Substitutions in a minibinder directed at ribosome-recycling factor

The target is ribosome-recycling factor from Candidatus Berkelbacteria: MVKDIISDAEKRMVGALSNLSEELKKIRTNRANSSLVEDIPVSYYGSTISLKEAATITTPEPSLIQIKPFDRNAIGDIELAIRNAELGFSPINDGTFVRISIPSLTEERRVELASQVKRAGENAKVQLRTLRGEAWSKVQDLVKKSEATEDDKYRSEKELNELIERMNKQVDSTVSAKEAEVMKI

The starting binder is a two-helix design of 69 residues: ESEEERRYKAEYKRLVAQLIDLNNRLKAAKARVAAEDDDAVEEVLELEEQVRAKRKEVRAVGEKLLAAQ

The main site on the target combines the aromatic residues Tyr44, Tyr45 and Phe70 and the aliphatic Ile49 with the polar Ser47 and Thr56 and the charged Lys52, Glu53, Lys68, Asp71 and Arg72. The starting binder meets it with both helices and also reaches target Arg129, Thr130 and Glu134. All structures and binding effects here are computed, not measured, and may be mistaken. Each mutant is built on and compared with the baseline, the best design up to that point.

The first mutant, K13R with E63A, likely leaves binding unchanged. In the binder's first helix, Lys13 rests against target Tyr44; arginine keeps that contact, hydrogen-bonds to Tyr45 and forms a salt bridge with Asp71. In the second helix, Ala63 gives up the glutamate's hydrogen bond to target Thr56 and most of its contact with Phe70. Gain and loss may cancel, and the baseline stands.

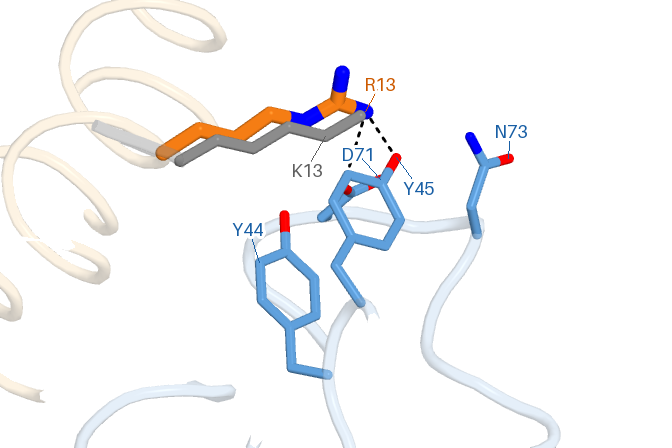
K13R near target Tyr44, Tyr45, Asp71 and Asn73, with the old side chain in gray, the new one in orange and target residues in blue. Throughout, dashed lines are the polar contacts of just the one model drawn; only those that persist from model to model count as bonds in the text.

L19Q, in the first helix, presumably puts the binder on par with the baseline. Leu19 lies against target Glu53, which the more polar glutamine only grazes, and the binder's terminal Gln69 loses its hydrogen bond to the backbone of target Phe70. The leucine appears to contribute little, but the substitution offers no advantage and is not kept.

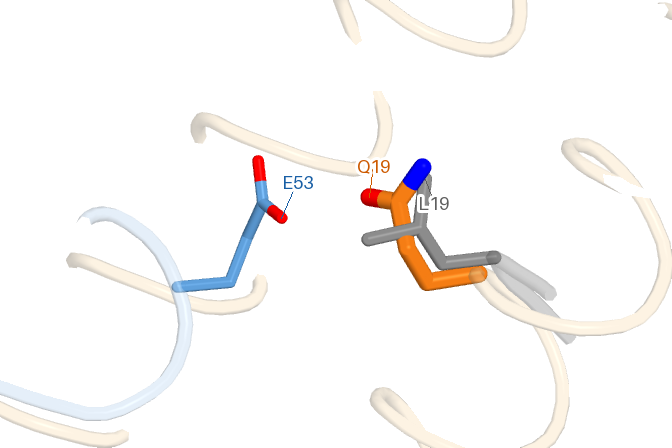
L19Q beside target Glu53.

For Y12R with R59Q, the binding outlook is likely negative. Binder Tyr12, in the first helix, contacts target Tyr44 and Phe70 and hydrogen-bonds to the backbone of Glu53. Binder Arg59, in the second, lies along target Lys52 and bonds to its backbone. The mutant has no reliable modelled arrangement, so its contacts are unknown. A flexible, charged arginine is plausibly a poor replacement for a ring between aromatic neighbours, although either substitution could be responsible.

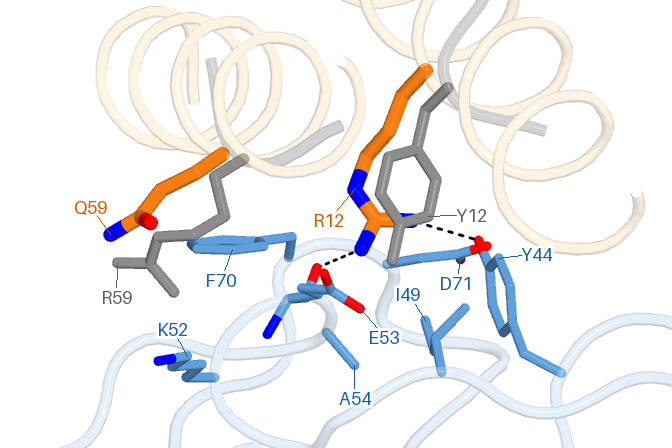
Y12R and R59Q among target Tyr44, Ile49, Lys52, Glu53, Phe70 and Asp71.

According to the model, E5Q with K13Q likely has no effect on binding. Neutralizing binder Glu5, early in the first helix, removes its salt bridge with target Arg72, while Gln13 only brushes Tyr44, Tyr45 and Asp71. Binder Leu65 and Gln69 also lose contacts with target Phe70. The contacts do not explain why these losses are tolerated, and the baseline remains.

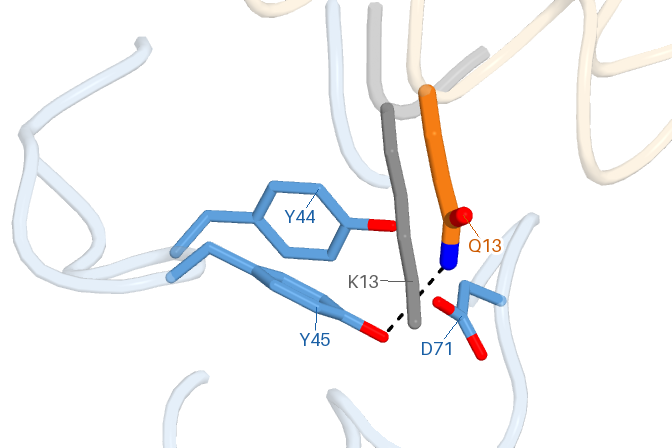
K13Q near target Tyr44, Tyr45 and Asp71.

With V16I and G62V, the binder's predicted hold on the target is looser. Val16 in the first helix touches target Ile49, and Gly62 in the second sits just within reach of Phe70. Both substitutions add bulk, and the complex can no longer be modelled with confidence. Crowding is a possible cause, particularly where a branched valine replaces a residue with no side chain.

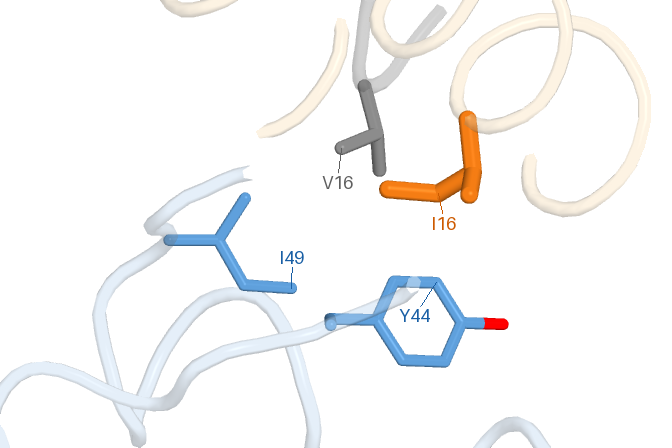
V16I beside target Tyr44 and Ile49.

In short, Y12R with R59D likely gives worse binding. No dependable structure emerges once the binder again loses the ring that contacts target Tyr44 and Phe70 and the arginine that reaches Lys52. Aspartate might complement that lysine, but it is short and also brings negative charge near target Glu53. The two effects cannot be separated.

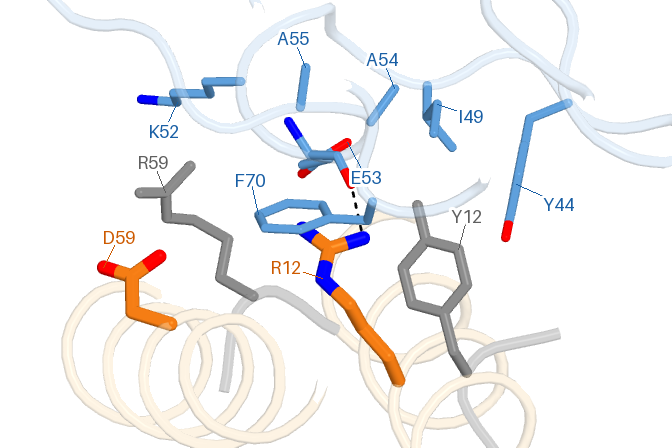
Y12R and R59D among target Tyr44, Ile49, Lys52, Glu53 and Phe70.

L19F with R59D presumably makes the binder inferior to the baseline. Binder Tyr12 is intact here, yet the position on the target is still uncertain. This adds to the suspicion that Arg59 matters beside target Lys52, though a bulky phenylalanine next to Glu53 may carry its own cost.

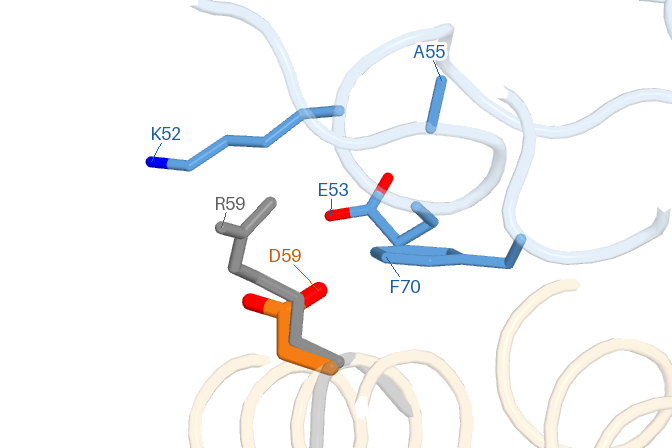
R59D near target Lys52, Glu53, Ala55 and Phe70, with the mutant laid onto the earlier design's pose.

The outlook for binding with V58R is likely unfavorable. Val58, in the binder's second helix, sits against target Glu53. Arginine could in principle pair with that acid, but the model finds no convincing complex. Because this substitution is made alone, the loss belongs to it; the position may lack room for a long side chain, or the charge may be repelled by target Lys52.

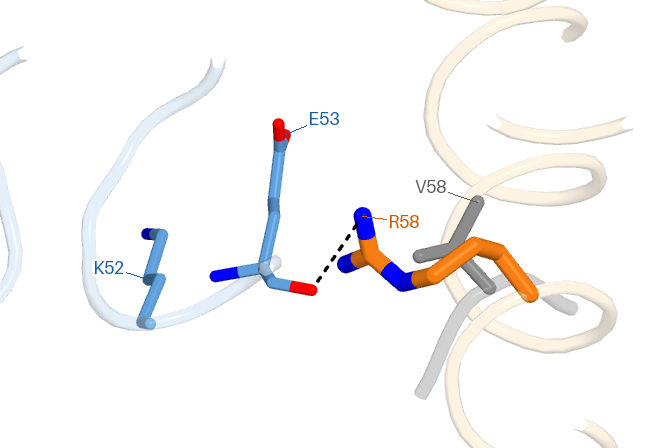
V58R beside target Lys52 and Glu53.

The model suggests that L19Y with R59S diminishes binding. A large ring again replaces the leucine beside target Glu53, and serine is probably too short to reproduce the arginine's contacts with Lys52. The new contacts cannot be determined. Every replacement of binder Arg59 has fared worse, but always with a second substitution, so its importance remains an inference.

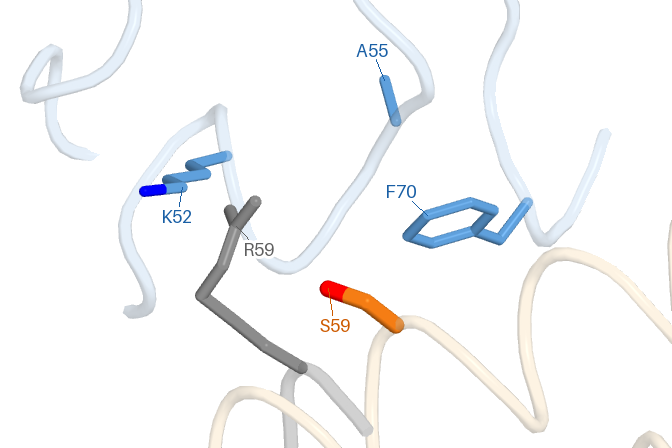
R59S near target Lys52, Ala55 and Phe70.

V33T with R55K is predicted to make the hold on the target much tighter. Val33, late in the first helix, contacts target Arg129 and makes a backbone hydrogen bond to it, whereas Thr33 has no persistent partner. In the second helix, Lys55 still lies against target Glu53 but lacks the arginine's salt bridge. Binder Gln69 gains a hydrogen bond to target Arg72, Lys13 shifts from Tyr44 to Tyr45, and Val16 loses contact with Ile49. These mostly subtractive changes do not explain so large a gain. The binder may settle better on the main site, but neither substitution can be credited alone. Both enter the baseline.

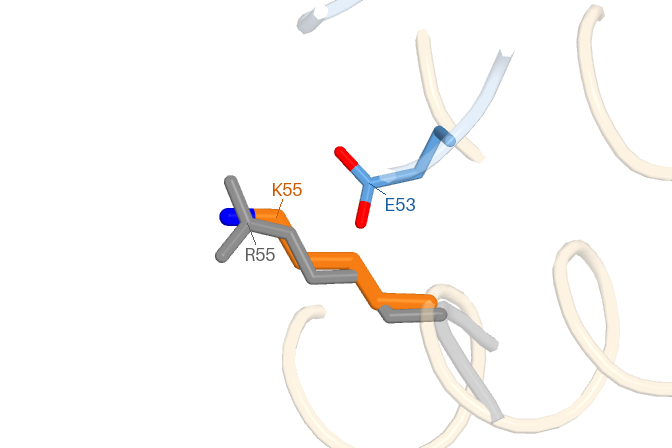
R55K beside target Glu53.

In brief, K13M likely gives better binding. Binder Lys13 contacts only target Tyr45, while methionine spans Tyr44 and Tyr45. Its flexible, uncharged side chain plausibly suits these rings, consistent with the lack of gain in the mutants carrying arginine or glutamine here. Binder Lys9 also gains a hydrogen bond to Tyr45 and contact with Asp71, and Gln69 bonds to the backbone of target Arg72. Met13 is carried forward.

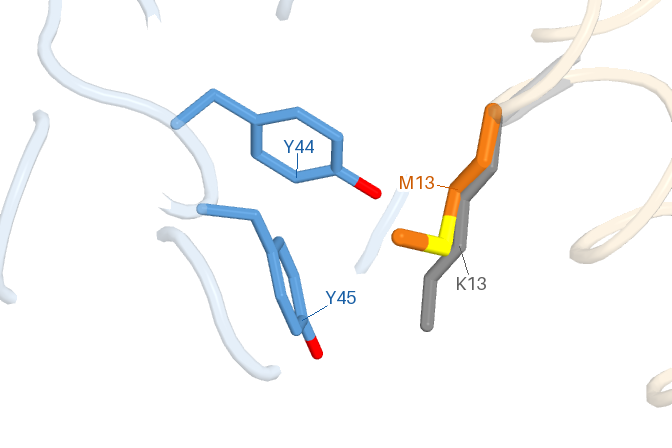
K13M against target Tyr44 and Tyr45.

L66K with Q69L presumably leaves the binder far inferior to the baseline. Leu66, near the end of the second helix, lies against target Lys68 and Phe70, and Gln69 hydrogen-bonds to Arg72 and to the backbone at Phe70 and Arg72. The mutant cannot be placed reliably. Lysine would bring positive charge beside target Lys68, and a leucine side chain cannot form hydrogen bonds, so either may contribute. Neither is kept.

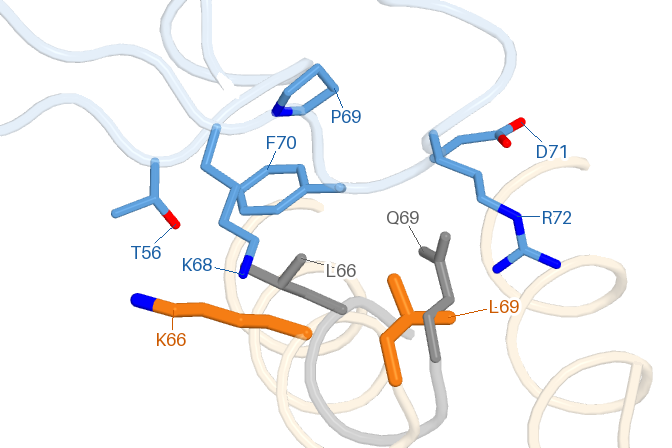
L66K and Q69L near target Thr56, Lys68, Phe70 and Arg72, with the mutant laid onto the earlier design's pose.

For E5M with E63G, the predicted outlook is negative. Met5 loses the salt bridge with target Arg72, and Gly63 loses the hydrogen bond to Thr56 and most contact with Phe70. Binder Lys9 also lets go of target Tyr45 and Asp71, and Met13 of Tyr44. Each glutamate was replaced earlier without a net penalty, so the cost may come from losing both, or from glycine's tendency to destabilize a helix.

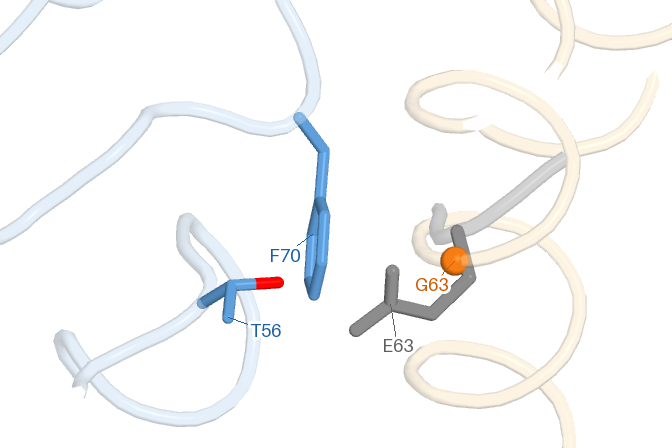
E63G near target Thr56 and Phe70.

By the model's account, K55Y with E63R likely leaves binding as it is. Tyr55 extends the lysine's contact with target Glu53 to Lys52, while Arg63 forfeits the bond to Thr56 and scarcely reaches Phe70. Binder Leu19 regains contact with Glu53 as Val58 loses it, and Arg59 trades its close approach to the charge of Lys52 for a backbone hydrogen bond. The exchanges appear to balance, and the baseline is retained.

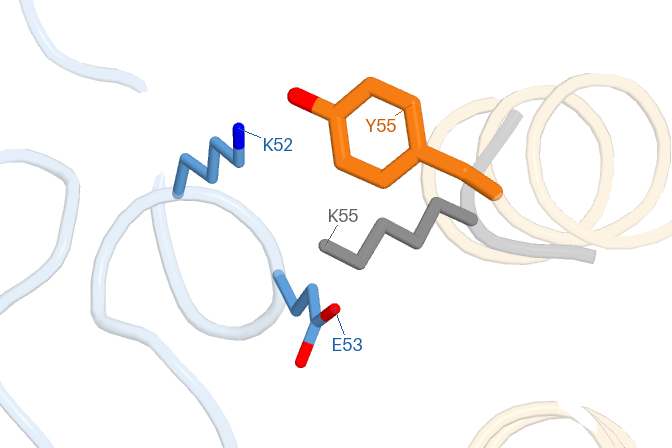
K55Y beside target Lys52 and Glu53.

With E5A and Y12K, the expected hold is much looser. No trustworthy complex is obtained after removing the acid that pairs with target Arg72 and the ring that contacts Tyr44 and Phe70. Since the E5Q mutant was tolerated and every mutant lacking binder Tyr12 fares worse, the tyrosine is the likelier cause, though it is never changed alone.

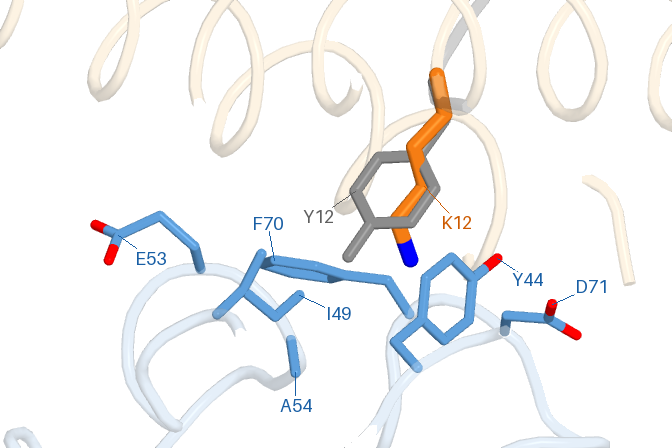
Y12K among target Tyr44, Ile49, Glu53, Phe70 and Asp71, with the mutant laid onto the earlier design's pose.

The verdict on K9R with I20Q, both in the first helix, is that binding likely improves. Arg9 keeps the lysine's salt bridge with target Asp71, although it loses Tyr45 and approaches the like-charged Arg72. Ile20 contacts target Ser47 and Ile49; glutamine leaves Ile49 but hydrogen-bonds to Ser47, a polar partner suited to an amide. Binder Val16 gains contact with target Tyr44, and Arg59 with Glu53. These additions may account for the gain, which belongs to the pair, and both substitutions are kept.

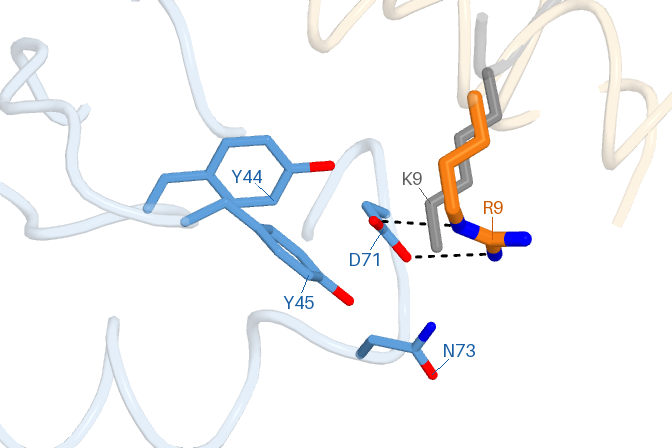
K9R near target Tyr44, Tyr45, Asp71 and Asn73.

The best design carries K9R, K13M, I20Q, V33T and R55K, and is predicted to bind far better than the start: ESEEERRYRAEYMRLVAQLQDLNNRLKAAKARTAAEDDDAVEEVLELEEQVRAKKKEVRAVGEKLLAAQ

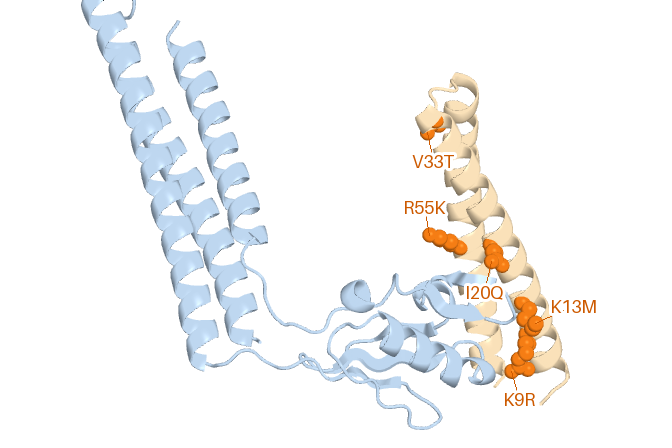
The final complex, with the target in pale blue, the binder in pale orange and side chains that differ from the start as orange spheres.

Overall, the predictions favor a binder concentrated on the target surface from Tyr44 to Asn73, without the initial contacts around Arg129. Its nonpolar core consists of Tyr12 against target Tyr44 and Phe70, Met13 across Tyr44 and Tyr45, Val16 against Tyr44 and Ile49, and Leu65 and Leu66 on Phe70. Around this core, the favored design places Arg9 at target Asp71, Gln20 at Ser47, Gln69 at Arg72, and Lys55, a compact Val58 and a long, basic Arg59 around Glu53. Binder Glu5 and Glu63 supply polar contacts that appear more negotiable.

The predictions most directly disfavor arginine at binder position 58. On the evidence of paired substitutions, they also argue against a basic residue at 12, shorter side chains at 59, aromatic rings at 19, added bulk at 16 and 62, replacing Glu5 and Glu63 together with methionine and glycine, and exchanging Leu66 and Gln69 for lysine and leucine.